The target was transcription elongation factor GreA from Mycoplasmatota.

Target sequence: MSKIQDKIYLAQETLDKYKAEYHELVNVKRKEVQQALKEARAQGDLSENAEYDAARDLQGVVEGRILELEAIIEKAEVISTNEARTSTKIGVGSTVKYEKIDSGEIKTVTIMGIHDSDPLNGKISNVSALALALSDGKIGQIVEVDAASKYSIKILDVEYK

Starting minibinder sequence: SRDERRARARNFLMRIAREFIAIADGTPFGPSFQEMKREFEEIYRKLERAQRRARRRQRARRRSGGGPSQ

Predicted starting complex, target first:
Amino acid sequence: MSKIQDKIYLAQETLDKYKAEYHELVNVKRKEVQQALKEARAQGDLSENAEYDAARDLQGVVEGRILELEAIIEKAEVISTNEARTSTKIGVGSTVKYEKIDSGEIKTVTIMGIHDSDPLNGKISNVSALALALSDGKIGQIVEVDAASKYSIKILDVEYK
Amino acid sequence: SRDERRARARNFLMRIAREFIAIADGTPFGPSFQEMKREFEEIYRKLERAQRRARRRQRARRRSGGGPSQ
């Protein structure tokens, strides 16, 4: 694991929202919290000062979020449907139809990055056991999902949106 | 006064926390994202409790005239 810079796959809309949040935090909220902290600190006796405690808590959350957003934005890779359309490989941006061998149940999932994962709406993370198994296979192939309880699936169809 | 400055600081911090919650609601899901929203909500509730306590103390002082009970 030489250069570990795990890419973060995002829909364009999601990246735009993170950038907007980042700019709001850096340009507005950081400064407001810094001013609130300075004012609370100037009041003296800090041992039972809820405002000082809250300002410190807010500062911690703001600075932590700024660092997190910087990392997300730096590692971001926008999911491109045009590039995916020229490939038969299963990966981020693909919608995969498959059959569970044990039950015969047919399911459809879309592989997304973890930040766009929404399992109730069929959007699975690209690092999930199911997505990893799908990524190793091709249409028509039976692959094993290495989840806590292993099971087999047959890949039926792949689309890109 | 000190009481007035503290009240202004509470109101300002509550506004900041509320705005962060609104931003968090507008952003797609992620585990760290829900934890951040929870942190802002807890900070907001802490400030609400402090605000309610301050208002009760102010009302008690005005009504009693002889000071609040010890």

The structures and binding effects described here may be plausible, but all were computed and none was measured.

The first mutant changed I to H at position 43 of the starting design and was a poorer predicted binder. In the binder's second helix, I43 had rested against target D57 and L58. The histidine mutant could not be placed on the target reliably, so there were no new contacts to compare. A polar ring was probably an awkward neighbor for the target's nonpolar L58. The starting design remained the parent, the best design so far and the basis for the next mutant.

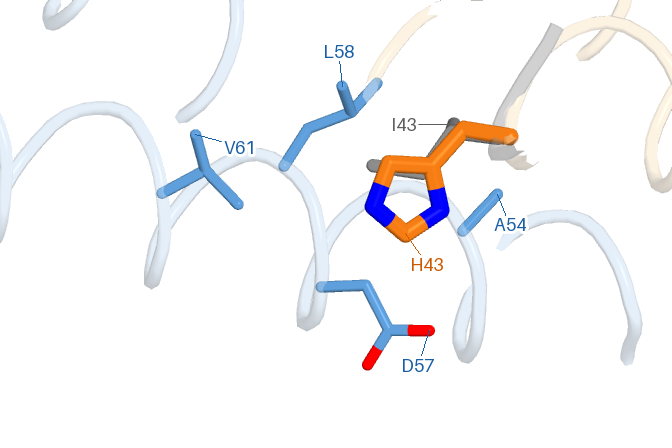
I to H at binder position 43, with the old side chain in gray, the new one in orange, and target A54, D57, L58 and V61 in blue. These views use one predicted model apiece and draw its polar contacts as dashes; some don't hold up in repeat predictions, and the text doesn't count them.

Changing R to N at position 2 together with E to Y at position 19 was computed to be about neutral. Both sites lay in the first helix, and position 2 only grazed target Q43 with either side chain. Binder E19 had formed a salt bridge with target K29 while sitting near the like charges of E24 and E32. Tyrosine packed against E24 and K29, so relief from repulsion may have offset the lost attraction. Binder R15 also lost its salt bridge to target E32. Neither mutation was kept.

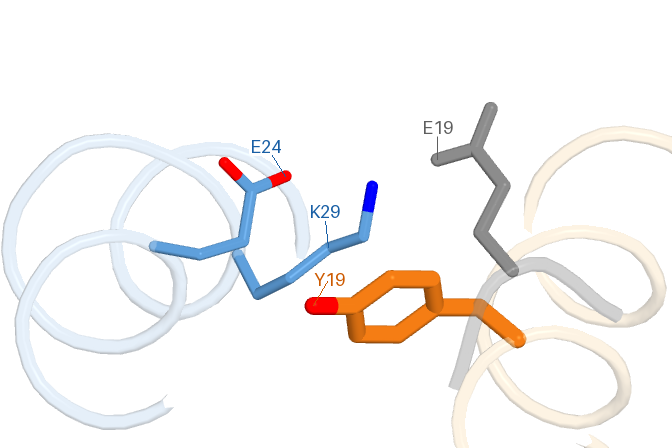
E to Y at binder position 19, beside target E24 and K29.

F to L at position 40 gave a far better predicted binder, which became the parent. The phenylalanine, in the second helix, had touched target L58 and V61, whereas leucine touched only V61. Across the binder, F20 gained contacts with target V61 and R65, and F12 with target Q35, although binder L13 left target L58 and binder K46 lost its salt bridge to target D57. The smaller side chain may have let the first helix settle differently in this parent, since the contacts of position 40 alone did not explain the gain.

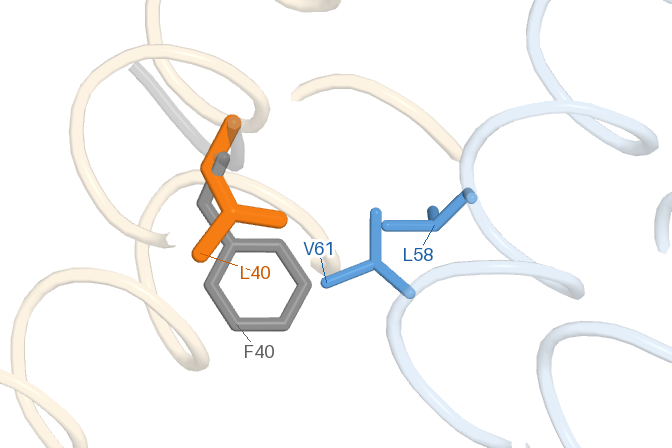
F to L at binder position 40, with target L58 and V61.

The next mutant combined A to L at position 9 with F to L at position 20, and the pair was computed to be favorable. Both sat in the first helix. Binder A9 had reached only target E51, while the longer leucine also covered A36, E39 and A40. At position 20, the ring's contacts with target L25, V61, V62 and R65 gave way to contacts with K29 and V62. Filling the space over the two target alanines was a plausible source of the gain, but neither mutation was tested alone. Both were carried forward.

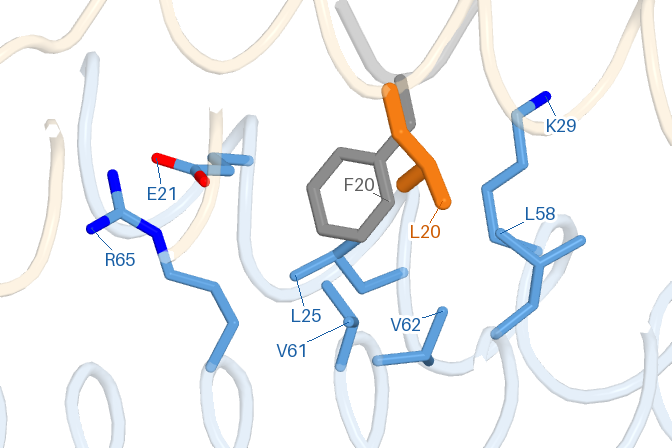
F to L at binder position 20, among target residues including L25, K29, V61, V62 and R65.

A far poorer predicted binder came from L to Y at position 47 plus R to H at position 57. Both lay in the second helix, where position 57 had no lasting contact with the target before or after. Tyrosine met target A54 just as leucine had, but binder L13, T27 and M36 lost contacts with target L58, R65 and V61, respectively. The larger ring may have shifted the binder on the target, though the pairing left that uncertain. The parent was retained.

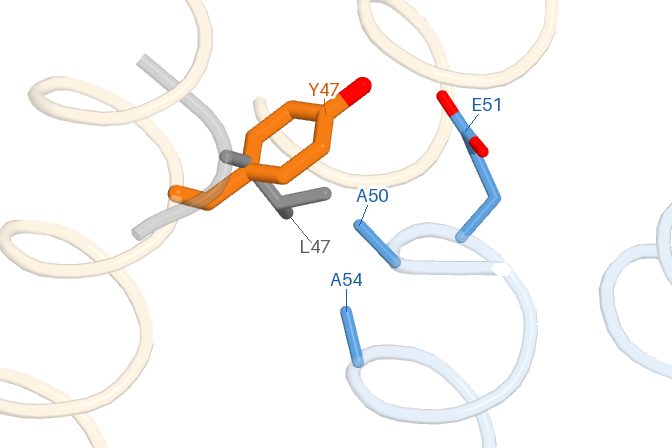
L to Y at binder position 47, near target A50, E51 and A54.

L to K at position 13 was computed to be strongly unfavorable and was dropped. From the first helix, L13 had sat among target A36, E51, A55 and L58, and the lysine mutant yielded no trustworthy model of the complex. Although E51 offered an opposite charge, the rest of this patch was nonpolar. Burying a charged amine there probably cost more than a salt bridge could repay.

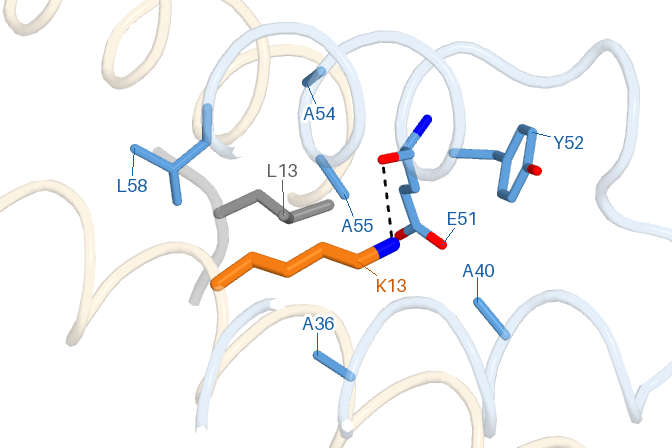
L to K at binder position 13, with surrounding target residues including A36, E51, A55 and L58.

With I to W at position 16 and F to D at position 29, the mutant was a much poorer predicted binder. In the first helix, I16 had packed against target E32, V33 and L58. Tryptophan kept these, added K29 and V62, and hydrogen-bonded to E32, but binder L13, E19 and L20 each lost a packing contact. In the binder's loop, F29 had lain against target Y18, R65, E68, L69 and I72, whereas aspartate only brushed Y18. Crowding at one site, lost nonpolar packing at the other, or both could have been responsible. Neither mutation was adopted.

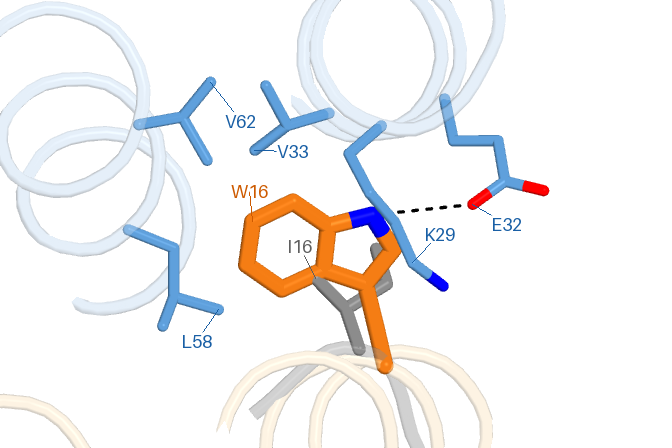
I to W at binder position 16, with target K29, E32, V33, L58 and V62.

Mutating I to R at position 43 was computed to be highly unfavorable, leaving the parent in place. Binder I43 had contacted target A54, D57 and L58. Arginine lost A54, kept the other two and formed a salt bridge with D57. That new bridge was evidently not enough: as with histidine, a large polar side chain seemed ill suited to a site bordered by the target's A54 and L58.

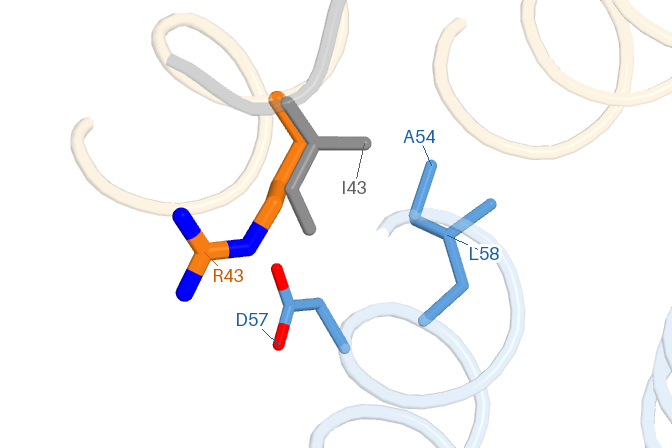
I to R at binder position 43, alongside target A54, D57 and L58.

L to V at position 13 and I to H at position 16 together produced a far poorer predicted binder and were discarded. The shorter valine kept target A55 and L58 and picked up A54, but no longer reached A36 or E51. Histidine hydrogen-bonded to target E32 and touched K29 and L58, while losing V33. Contacts also shifted near the binder's N terminus, where L9 left target A36 and E39. This suggested that the first helix sat differently without its two central aliphatic side chains.

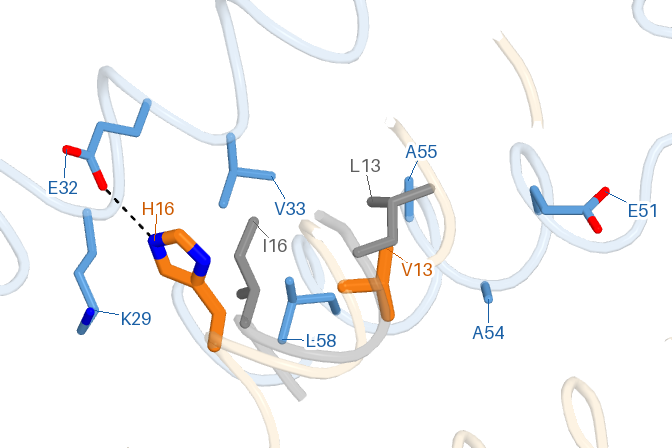
L to V at binder position 13 and I to H at position 16, with target K29, E32, V33, E51, A54, A55 and L58.

Pairing R to D at position 10 with I to H at position 16 was computed to be very unfavorable. Binder R10, in the first helix, had formed a salt bridge with target E51, and aspartate put a like charge there instead. Histidine again hydrogen-bonded to target E32, this time losing both V33 and L58. Charge repulsion and lost nonpolar packing were both reasonable explanations, and this mutant could not separate them. The parent stayed as it was.

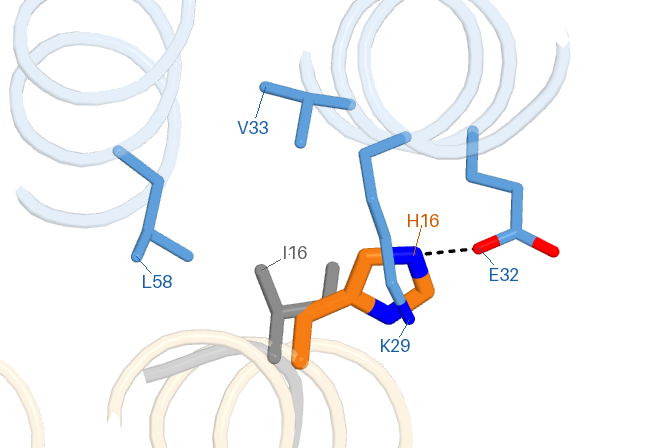
I to H at binder position 16, near target K29, E32, V33 and L58.

R to K at position 10 left predicted binding about the same. Lysine preserved both the packing and the salt bridge with target E51, as might be expected of another long, positive side chain. Binder R6 gained packing against target E51 and a hydrogen bond to the backbone of target E48, with no evident benefit. The parent kept its arginine.

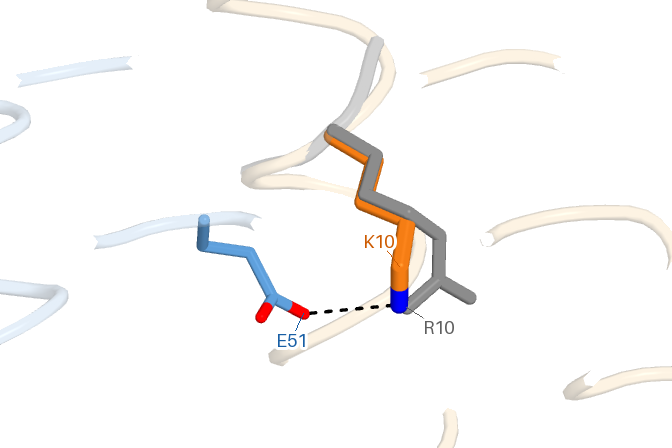
R to K at binder position 10, next to target E51.

The mutant carrying L to Q at position 9 and F to R at position 29 was a poorer predicted binder and was set aside. Glutamine kept target E39 and hydrogen-bonded to Q43, but gave up A36, A40 and E51. Arginine only skimmed target Y18 and H115 in place of the phenylalanine's broad contact, while binder P28 came against target T14 and K17. Each mutation traded nonpolar packing for a polar group, so either could have contributed.

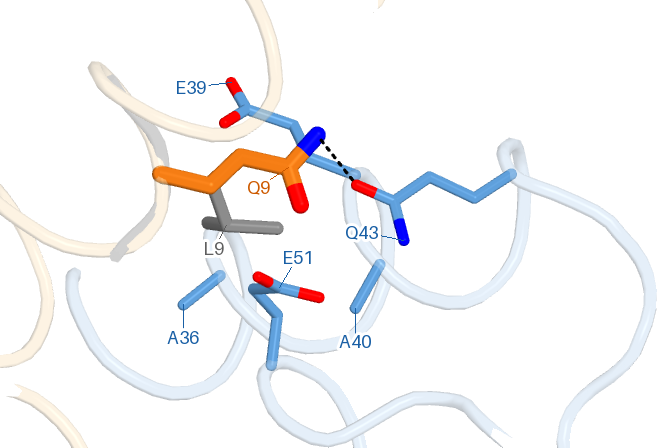
L to Q at binder position 9, with target A36, E39, A40, Q43 and E51.

Three mutations came together, G to A at position 26, G to T at position 30 and F to V at position 33, and the set was computed to be favorable. They lay at the end of the first helix, in the loop and early in the second helix. None of the old residues had a persistent target contact in the parent, and the new ones only lightly touched target K17, H115 and R65, respectively. Binder I23 gained target K29, binder P28 replaced F29 against target Y18, and contacts from the binder's T27 backbone and E39 were lost. These exchanges did not clearly explain the gain, though replacing two flexible glycines may have steadied the turn. All three mutations passed into the new parent.

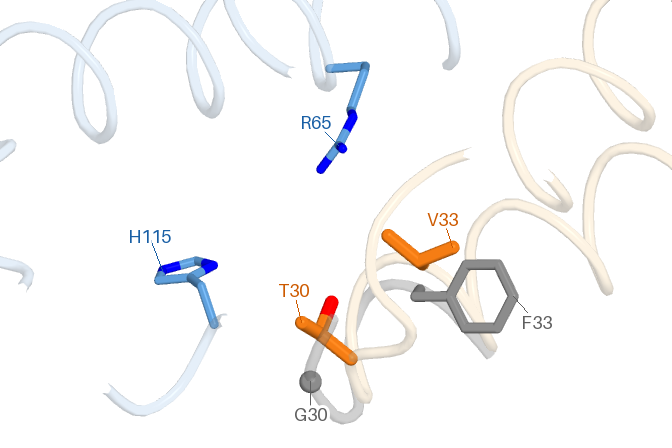
G to T at binder position 30 and F to V at position 33, with target R65 and H115.

I to A at position 43 was computed to be roughly neutral and was not kept. Alanine retained target L58 but no longer reached A54 or D57. Among other shifts, binder A17 came against target L58 and binder K46 formed a salt bridge with target D57, perhaps compensating. Taken with the histidine and arginine mutants, this suggested that avoiding a bulky polar group mattered more here than filling the space.

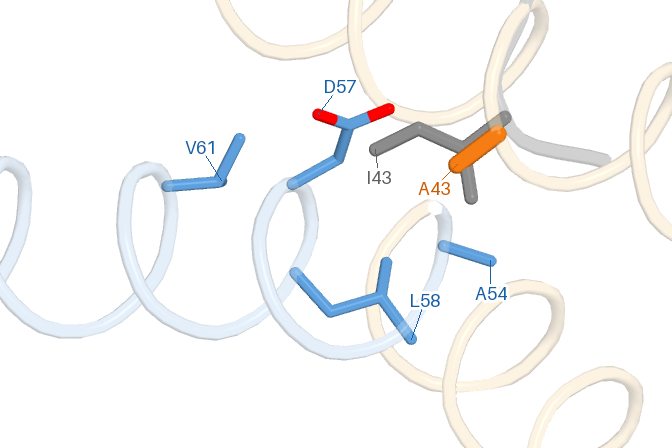
I to A at binder position 43, beside target A54, D57, L58 and V61.

Combining R to L at position 2, R to H at position 15 and S to N at position 32 gave neither a better nor a poorer predicted binder. Leucine packed against target Q43. Histidine, in the first helix, lost the arginine's salt bridge to target E32 but also its closeness to the positive K29. At the start of the second helix, asparagine replaced the serine's hydrogen bond to target E68 with packing and a backbone hydrogen bond. These trades appeared to be small or to cancel, and the parent was unchanged.

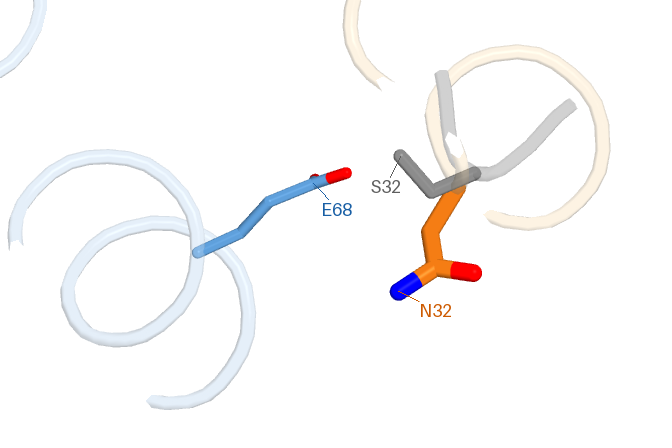
S to N at binder position 32 near target E68, with the old binder superimposed on the new pose.

On its own, R to Q at position 15 was computed to make little difference and was not carried forward. Glutamine made no sustained contact with the target. Binder R15 had sat near both target E32 and target K29, so its attraction to the first may have been largely offset by repulsion from the second.

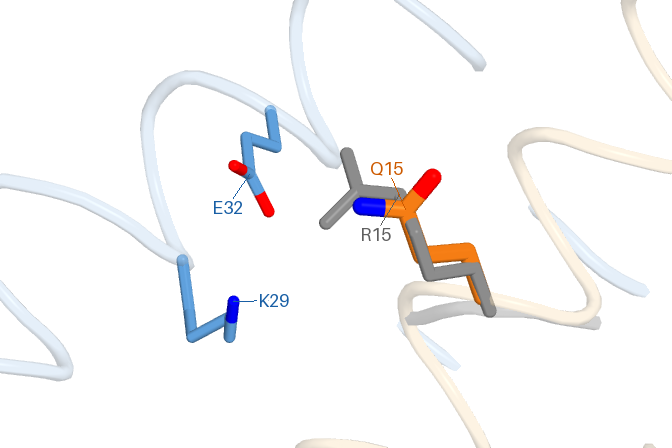
R to Q at binder position 15, with target K29 and E32.

R to N at position 2, A to L at position 17 and L to Y at position 40 gave a predicted binder comparable to the parent. Asparagine stayed clear of the target. Leucine, in the first helix, packed against target L58, which alanine had hardly reached, and tyrosine touched target L58 as well as V61. Meanwhile, binder L13 and L20 lost target L58 and V62, so packing seemed to be redistributed more than increased. An aromatic ring at position 40 was thus tolerated in this setting, but none of the mutations was kept.

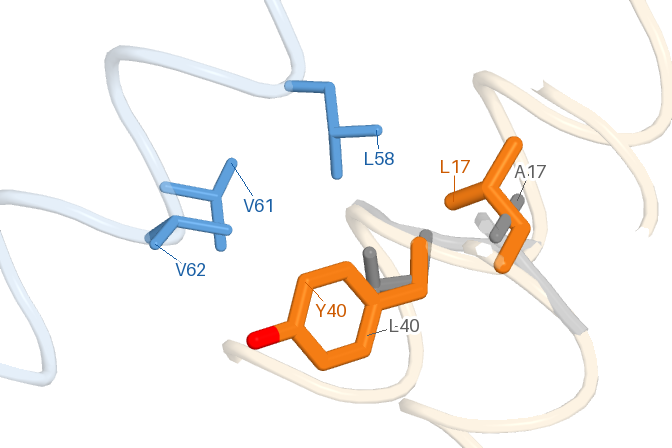
L to Y at binder position 40 and A to L at position 17, with target L58, V61 and V62.

For R to N at position 10, the computed effect was about neutral, and the parent stood. Asparagine still packed against target E51 and replaced the salt bridge with a hydrogen bond. A positive charge therefore appeared dispensable here, possibly because binder R6 also paired with target E51.

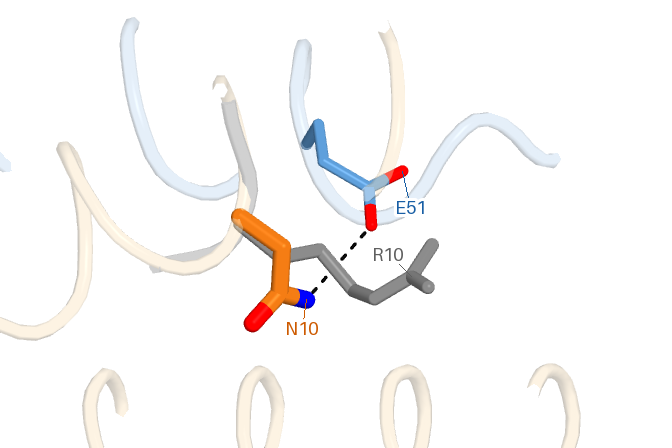
R to N at binder position 10, beside target E51.

The best design overall was a far better predicted binder than the start, with a confidently modelled interface. It carried leucines at positions 9, 20 and 40, together with A26, T30 and V33.

Final sequence: SRDERRARLRNFLMRIARELIAIADATPFTPSVQEMKRELEEIYRKLERAQRRARRRQRARRRSGGGPSQ

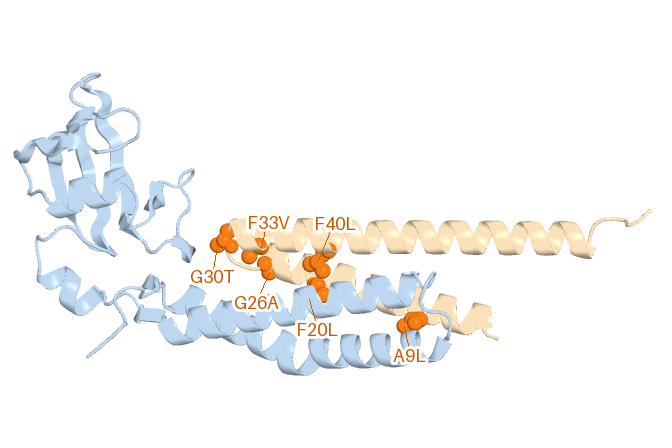
The whole final complex, with the target in pale blue, the binder in pale orange, and side chains that differ from the start as orange spheres.

Overall, the predictions favored medium-sized aliphatic side chains against the target's helical surface around V33, A36, A40, A54, A55, L58, V61 and V62. Binder L13 and I16 formed the center, flanked by L9, L20, L40 and L47. Single mutations supported leucine at positions 13 and 40, although tyrosine was tolerated at 40 in one combination, and the other preferences rested on combined mutants. Binder position 43 accepted isoleucine or alanine. Around the turn, A26, T30 and V33 were favored as a set, and both mutants that put a charge in place of binder F29 fared worse.

At the polar edge, the predictions accepted arginine, lysine or asparagine at binder position 10, facing target E51, and were largely indifferent to the changes tried at positions 2, 15, 19 and 32. They disfavored lysine at 13 and histidine or arginine at 43. With less certainty about the cause, they also disfavored glutamine at 9, aspartate at 10, valine at 13, and rings at 16 or 47. A new hydrogen bond or salt bridge did not rescue predicted binding when it came with a polar or oversized side chain in the nonpolar center.